Side-chain substitutions in a minibinder against a PadR-like regulator

The target was a PadR-like family transcriptional regulator from Acidilobus.

Target sequence: MARGRRRGWLRPLVLSLLAKRPMNGMELMEEIYRLTGGLWRPSPGSIYPTLAELSDEGFISRRDDGRYELTERGLQLAQTLYMPLASALDPLVMLDNALTDLEEQLSESPTMLKDKLQRLLEARRRLDAIIEKLKGQAGP

Starting binder: SREDVKELKRTLERIKNDPEIFPDDSIENIQKKNVLDFLIAFLENILKQNPSEEKARRAIRFALRMYRKYVLQ

Backbone model:
Amino acid sequence: MARGRRRGWLRPLVLSLLAKRPMNGMELMEEIYRLTGGLWRPSPGSIYPTLAELSDEGFISRRDDGRYELTERGLQLAQTLYMPLASALDPLVMLDNALTDLEEQLSESPTMLKDKLQRLLEARRRLDAIIEKLKGQAGP
Amino acid sequence: SREDVKELKRTLERIKNDPEIFPDDSIENIQKKNVLDFLIAFLENILKQNPSEEKARRAIRFALRMYRKYVLQ
């Protein structure tokens, strides 16, 4: 039947994320949520058994602050794995993907809800403010 | 649609298990299969959430972007 307690796919993902920095289970769930553009967050019932298994196998260890970090064996394993974490979490890549999705939605349904227009106008104002700060901080 | 999510999931499963596409366990093939495993699990979880049409379309677009960038490349 369904096997929710152990996820083969989650092991390489957790190792790849911990290779970037130490994280606890809640931080890992949030990072995956961000990776998927807010579409999905793994449950504690998926993350914590995976962390326990990786720890028991000697690939990660728990720090005093509750964050996990890769052991030397874990780092070696993570270096042979590739997960699309670095480029997928680039804020400008995420922005570009979101804009592409919005453009496709507009093409399929030219009419938009009033709330969507207001949110788009606010996003434009925020982007403009970021750009103006960069222009005013023209340093190195 | 929900049916399109199911179709994509089945397609990714076929690709992952195709020995013509993945004839060996080279590091490259292992890494690509790890991406496929993630995408399959992601789509399965989306289906369990009883997604809206908009969420289903966003999920498909995300999965296709990841597939094109990290499996086809």
């Amino acid at each position: 039947m369904a096997r929710g307690r152990r996820r083969g796919w989650l092991r390489p993902l957790v190792l790849s994320l911990l290779a970037k920095r130490p994280m606890n289970g809640m931080e890992l769930m949030e990072e995956i949520y961000r990776l998927t553009g807010g579409l999905w967050r793994p449950s504690p019932g998926s993350i914590y058994p995976t962390l326990a298994e990786l720890s028991d196998e000697g690939f990660i260890s728990r720090r005093d602050d509750g964050r996990y970090e890769l052991t030397e064996r874990g780092l070696q394993l993570a270096q042979t794995l590739y997960m699309p974490l670095a480029s997928a979490l680039d804020p400008l890549v995420m922005l570009d993907n979101a804009l592409t999705d919005l453009e496709e939605q507009l093409s399929e349904s030219p009419t938009m809800l009033k709330d969507k227009l207001q949110r788009l106008l606010e996003a434009r104002r925020r982007l403009d403010a970021i750009i103006e700060k960069l222009k005013g901080q023209a340093g190195p | 649609s929900r049916e399109d999510v199911k179709e994509l999931k089945r397609t990714l499963e076929r690709i992952k298990n195709d020995p013509e596409i993945f004839p060996d366990d080279s590091i490259e093939n292992i890494q690509k299969k790890n991406v496929l495993d993630f995408l399959i699990a992601f789509l399965e979880n989306i289906l369990k959430q009883n997604p809206s049409e908009e969420k289903a379309r966003r999920a498909i677009r995300f999965a296709l972007r990841m597939y094109r960038k990290y499996v086809l490349q």

All structures and binding changes were predicted by computer, not measured in the lab.

The first mutant changed the binder's alanine 59 to phenylalanine, arginine 61 to isoleucine, arginine 65 to tyrosine and tyrosine 70 to phenylalanine, all in helix 3. Ala59 had grazed target Leu39, the arginines had formed salt bridges with target Asp101, Glu104 and Glu108, and Tyr70 had hydrogen-bonded to target Ser87. Compared with the starting design, this was predicted to be much the weaker binder. It could not be placed reliably, possibly because those polar pairings were gone.

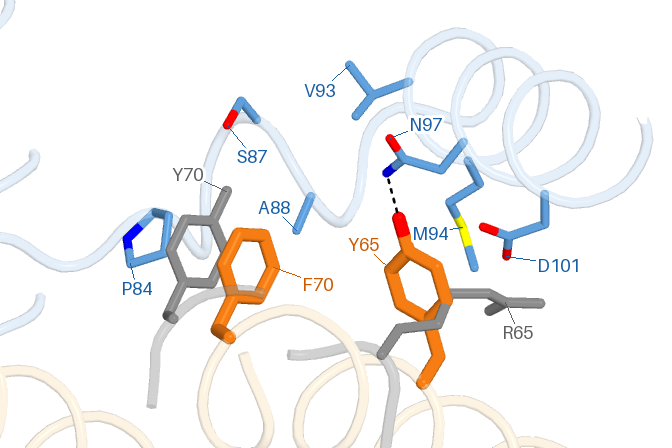
Arginine 65 to tyrosine and tyrosine 70 to phenylalanine near target Ser87, Asn97 and Asp101, with old side chains gray, new ones orange and target residues blue. Here and below, any dashes link polar atoms that lie close in one sampled model; the description keeps to bonds found in a majority of the models.

Next, alanine 59 to serine altered only the binder residue grazing target Leu39. The mutant was expected to lose affinity. Serine kept that light touch, while binder Phe62 gained target Leu39 and binder Phe38 lost target Leu35. These shifts offered no clear explanation.

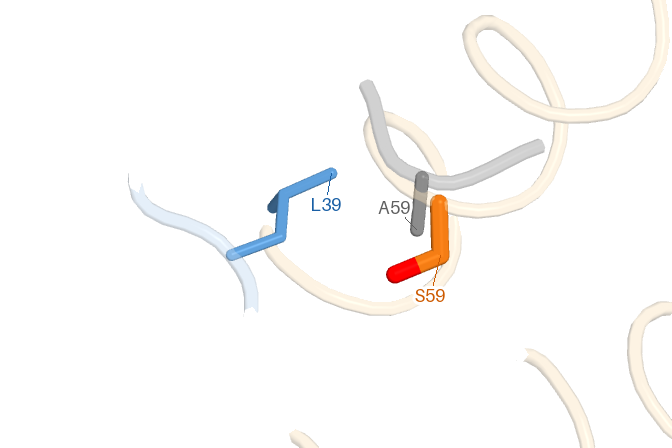
Alanine 59 to serine beside target Leu39.

Isoleucine 30 to tyrosine, glutamine 31 to leucine, arginine 65 to tyrosine and lysine 69 to serine came together. Binder Ile30 had brushed target Leu81, and the others had hydrogen-bonded to target Thr80, Asn97 and Ser87, respectively. Per the model, the set probably impaired recognition severely. No dependable complex emerged, so lost hydrogen bonds were only a possible cause.

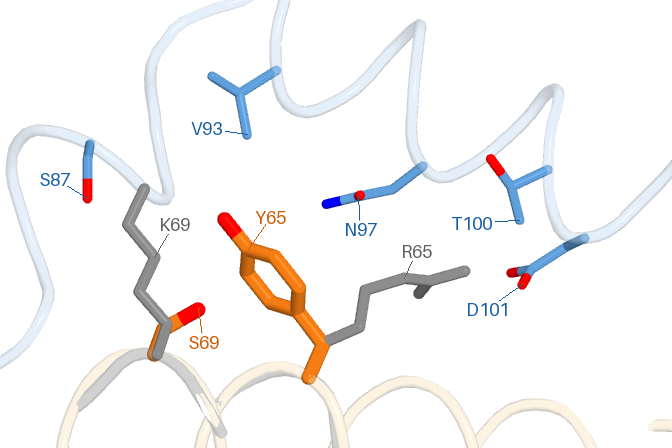
Arginine 65 to tyrosine and lysine 69 to serine, overlaid on the earlier pose near target Ser87, Asn97 and Asp101.

Phenylalanine 38 to leucine was paired with glutamate 54 to leucine. Phe38, in binder helix 2, had nestled among target Trp9, Leu13, Leu35, Trp40 and Met83, while Glu54 had a salt bridge to target Lys116. This mutant was modelled as a far weaker binder than the start. Its position was uncertain; leucine may have underfilled the hydrophobic pocket, though the lost charge could also have mattered.

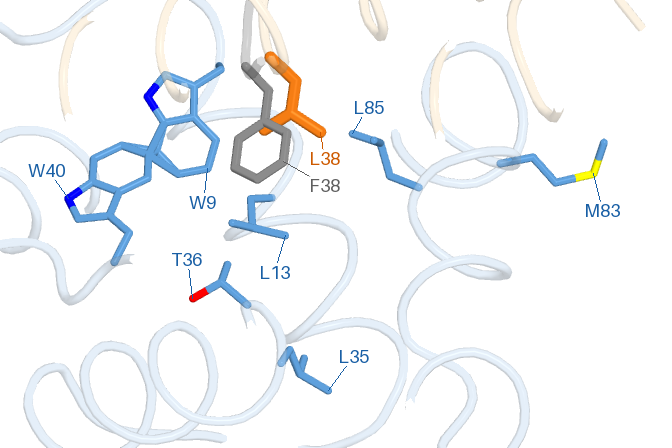
Phenylalanine 38 to leucine among target Trp9, Leu13, Trp40 and Met83.

Threonine 11 to isoleucine accompanied aspartate 37 to glutamate. In the binder, Thr11 of helix 1 had no steady target contact, and Asp37 of helix 2 had rested against target Trp9. The mutant was predicted to gain affinity. Ile11 still made no lasting contact and Glu37 only skimmed target Gly8 and Trp9, leaving the gain unexplained. This became the current lead.

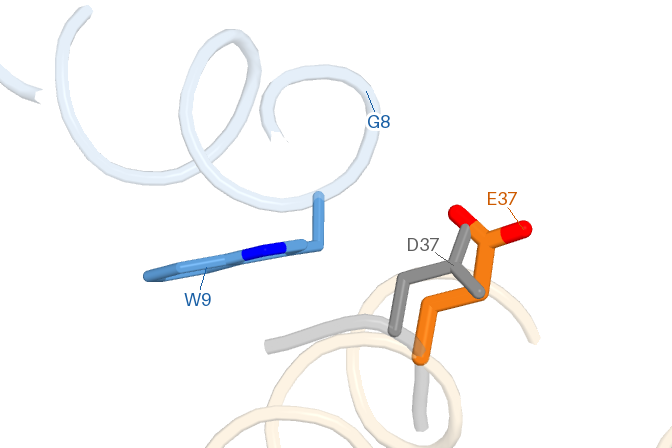
Aspartate 37 to glutamate beside target Gly8 and Trp9.

The lead then received asparagine 34 to tryptophan, valine 35 to glutamate, alanine 41 to leucine and glutamate 54 to tryptophan. The old residues' target partners had included, in order, Pro12, Pro84, Trp9 and Gln105. By prediction, recognition probably suffered greatly. Binder Trp34 reached target Trp9, Glu35 lay against target Met83 and Leu85, and binder Phe38 lost target Met83. Crowding, or a charge on a nonpolar surface, may have outweighed the added contacts.

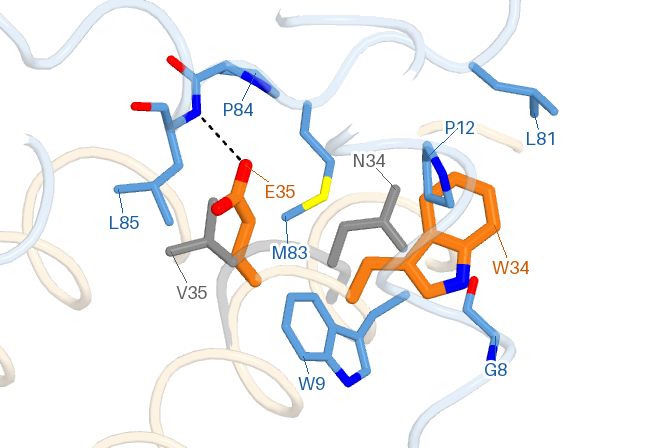
Asparagine 34 to tryptophan and valine 35 to glutamate near target Trp9, Pro12, Met83 and Leu85.

Another mutant combined valine 35 to glutamate, phenylalanine 38 to isoleucine, isoleucine 46 to asparagine and arginine 65 to proline. These binder positions had touched, respectively, the target's Pro84, Trp9 pocket, Leu39 and Asp101. Against the current lead, it was computed to bind far more weakly. No trustworthy arrangement was found, plausibly because hydrophobic packing was removed and proline disrupts helices.

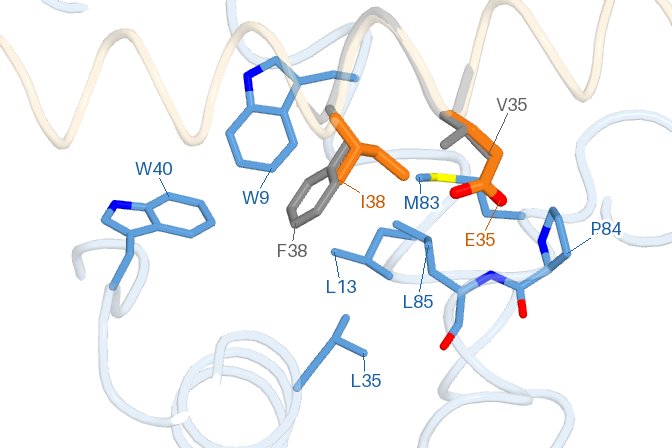
Phenylalanine 38 to isoleucine and valine 35 to glutamate, overlaid on the earlier pose near target Trp9, Trp40 and Pro84.

Lysine 16 to leucine, leucine 64 to lysine, methionine 66 to glutamine and lysine 69 to arginine followed. The first two binder positions had no stable contacts; Met66 had grazed target Leu85 and Asn97, and Lys69 target Val93. Affinity was expected to rise. Gln66 now packed against target Leu85, while Arg69 formed a salt bridge with target Asp96 and a hydrogen bond with target Asn97. Closer engagement by helix 3 may have helped, though no substitution was isolated. All four entered the current lead.

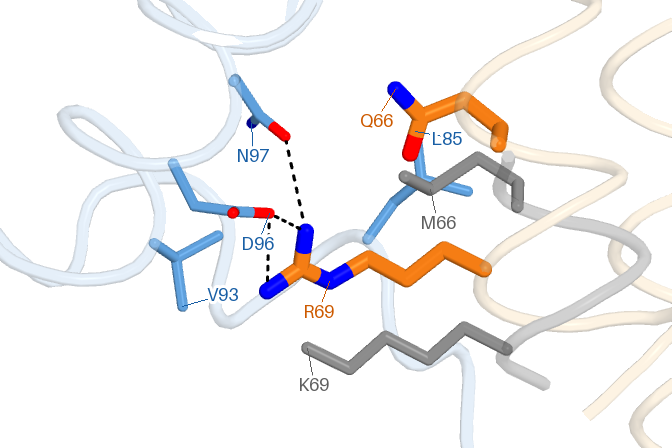
Lysine 69 to arginine and methionine 66 to glutamine near target Leu85, Asp96 and Asn97.

Alanine 59 to serine was tried on this background, where the binder's alanine still brushed target Leu39. Per the model, it probably enhanced recognition. Serine's contact was equally faint, and binder Ile46 and Arg65 lost their links to target Leu39 and Asp101, so contacts did not explain the gain. Its effect apparently depended on the surrounding sequence. Ser59 joined the current lead.

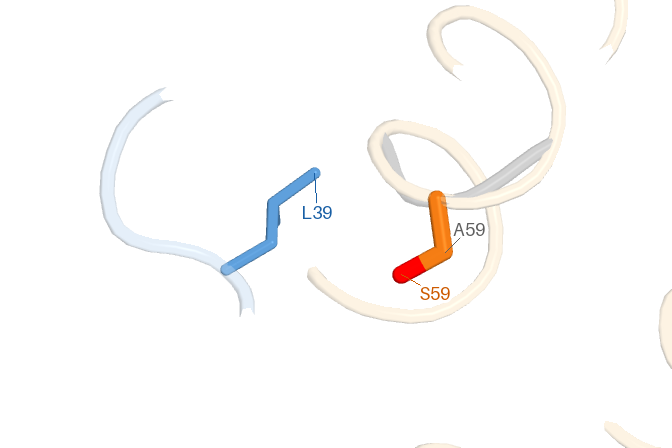
Alanine 59 to serine beside target Leu39, with the old binder overlaid on the new pose.

Asparagine 45 to tryptophan enlarged a residue of binder helix 2 lying against target Trp40. The mutant was predicted to be the weaker binder. Tryptophan kept that partner, but binder Lys55 lost its hydrogen bond to the backbone of target Leu39, suggesting that the bulky ring disturbed the fit along this loop.

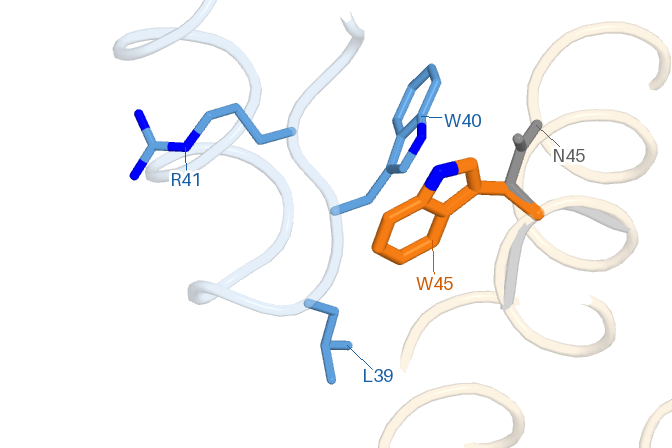
Asparagine 45 to tryptophan near target Leu39 and Trp40, with the old binder overlaid on the new pose.

Valine 35 to alanine trimmed a side chain of binder helix 2 seated on target Met83 and Pro84. A large loss of affinity was predicted. Alanine scarcely reached target Met83, so a lone methyl group was probably too small to cover this nonpolar patch.

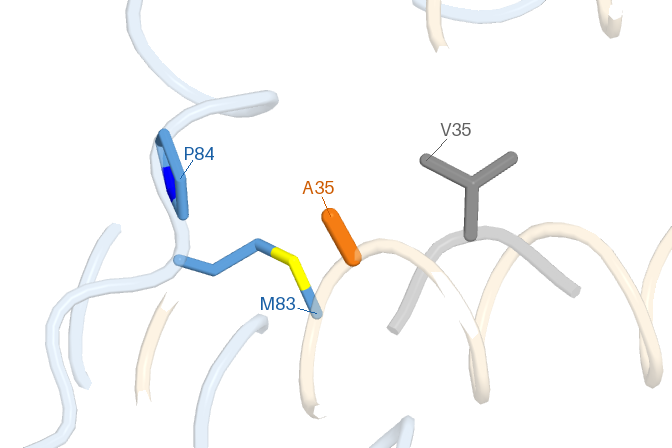
Valine 35 to alanine beside target Met83 and Pro84.

Alanine 41 to arginine lengthened a residue of binder helix 2 resting on target Trp9. In the model, recognition probably stayed intact. Arginine packed against the same ring, perhaps through its hydrocarbon stem, but was not carried forward.

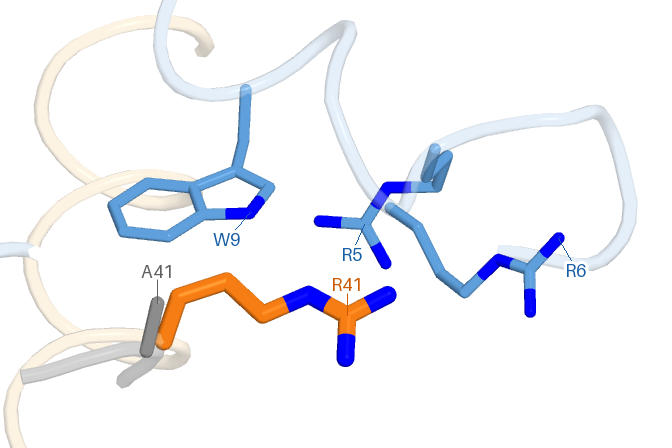
Alanine 41 to arginine near target Arg5, Arg6 and Trp9.

Glutamate 37 to arginine, alanine 41 to lysine, asparagine 45 to methionine and arginine 69 to glutamate were combined. The first two binder residues had bordered target Trp9, the others target Trp40 and Asn97. This mutant was computed to bind more weakly than the current lead. Lys41 and Met45 kept their partners, whereas Arg37 and Glu69 had no steady ones. The reversed charges may have been repelled by target Arg5 and Asp96.

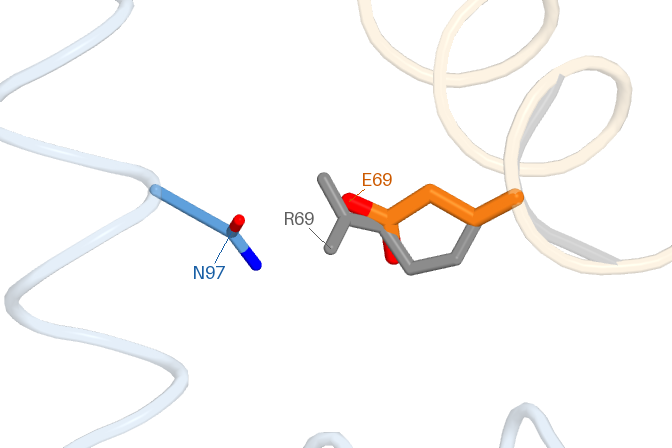
Arginine 69 to glutamate near target Asn97, with the old binder overlaid on the new pose.

Glutamate 37 to aspartate came with phenylalanine 38 to tyrosine. Binder Glu37 had skimmed target Arg5 and Trp9, and Phe38 had sat among target Trp9, Leu13, Trp40 and Leu85. Affinity was expected to fall sharply. Tyr38 gained target Met83 but lost Trp40. Its hydroxyl may have suited the oily pocket poorly, although the return to aspartate could have contributed.

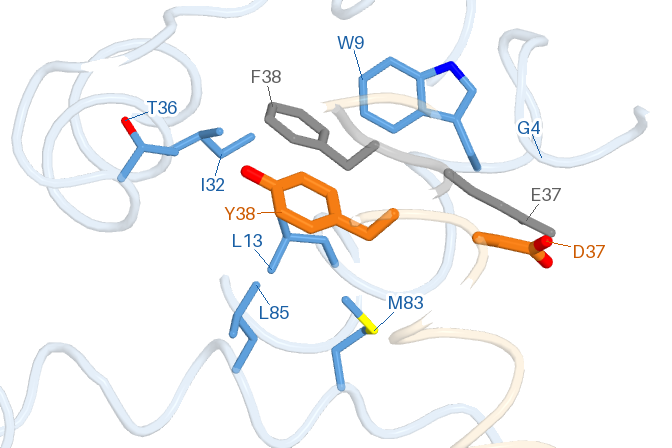
Phenylalanine 38 to tyrosine and glutamate 37 to aspartate near target Trp9, Leu13, Met83 and Leu85.

The next mutant carried glutamine 31 to serine, glutamate 44 to arginine, arginine 58 to tyrosine and glutamine 66 to tyrosine. Binder Gln31 had hydrogen-bonded to the target backbone at Gln79 and Thr80, and binder Arg58 at target Gly37. Glu44 had no steady partner, and Gln66 had touched target Leu85. The prediction was that recognition probably worsened greatly. Ser31 bonded to target Tyr82 instead, and Tyr66 packed more widely, but these contacts perhaps could not replace the original backbone bonds.

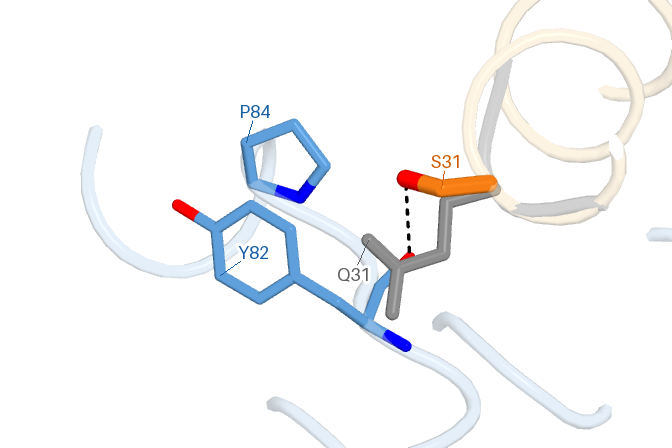
Glutamine 31 to serine near target Tyr82 and Pro84, with the old binder overlaid on the new pose.

Isoleucine 27 to alanine, asparagine 34 to leucine, glutamate 54 to aspartate and glutamine 66 to glycine were tested together. Binder Glu54 had no stable contact; the others had met target Thr80 (faintly), Pro12 and Leu85. The mutant was modelled as the weaker binder. Leu34 added target Leu81 and Met83, but Ala27 and Gly66 lost touch, and glycine may have loosened helix 3.

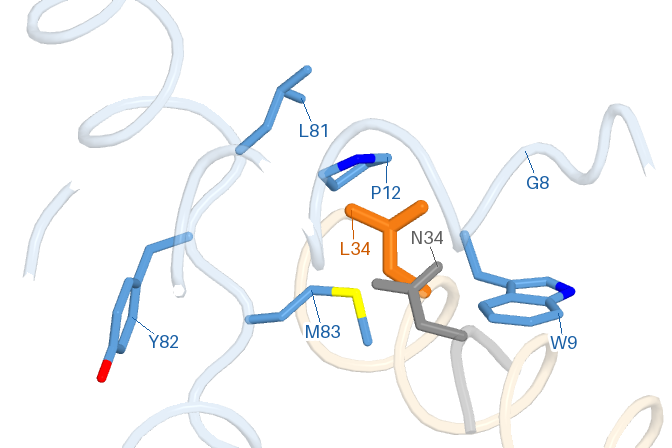
Asparagine 34 to leucine near target Pro12, Leu81 and Met83.

Valine 35 to methionine revisited the binder position on target Met83 and Pro84. The mutant was expected to keep roughly the affinity of the current lead. Methionine lost target Pro84 but, unlike alanine, still packed against target Met83, suggesting that covering this residue mattered more. Valine was retained.

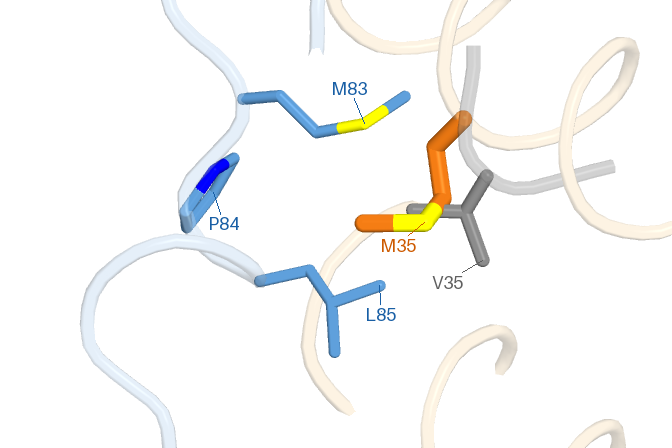
Valine 35 to methionine near target Met83, Pro84 and Leu85.

The best design was the ninth mutant, predicted to bind far better than the start. It had acquired Ile11, Leu16, Glu37, Ser59, Lys64, Gln66 and Arg69.

Final binder: SREDVKELKRILERILNDPEIFPDDSIENIQKKNVLEFLIAFLENILKQNPSEEKARRSIRFAKRQYRRYVLQ

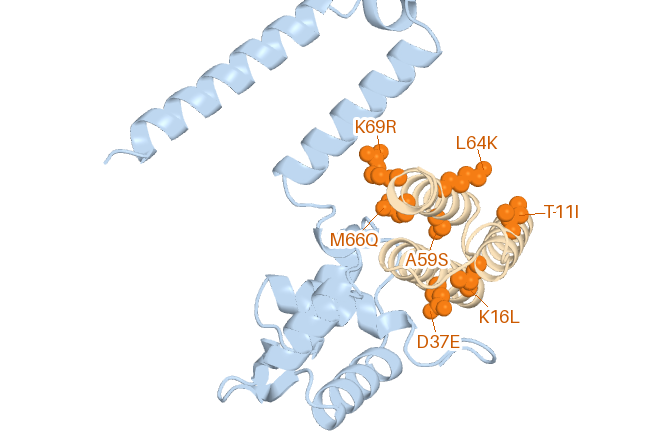
The final complex, with the target pale blue, the binder pale orange and side chains differing from the start as orange spheres.

Overall, the predictions favored a hydrophobic center on the binder: phenylalanine at 38 among target Trp9, Leu13, Trp40 and Leu85, and valine or methionine at 35 against target Met83. Every replacement of Phe38 fared badly, though always alongside other substitutions. Binder Phe42 and Phe62, never varied, covered target Thr36 and Leu39.

Around that center, the favored binder used long polar side chains: Gln31 and Arg58 bonding to the target backbone, and Gln66 and Arg69 meeting target Leu85 and Asn97. Position 41 accepted alanine or arginine, while serine at 59 helped only in the later background. The predictions argued against alanine at 35 and tryptophan at 45 and, less directly, against glutamate at 35, reversed charges at 37 and 69, and proline or glycine within helix 3.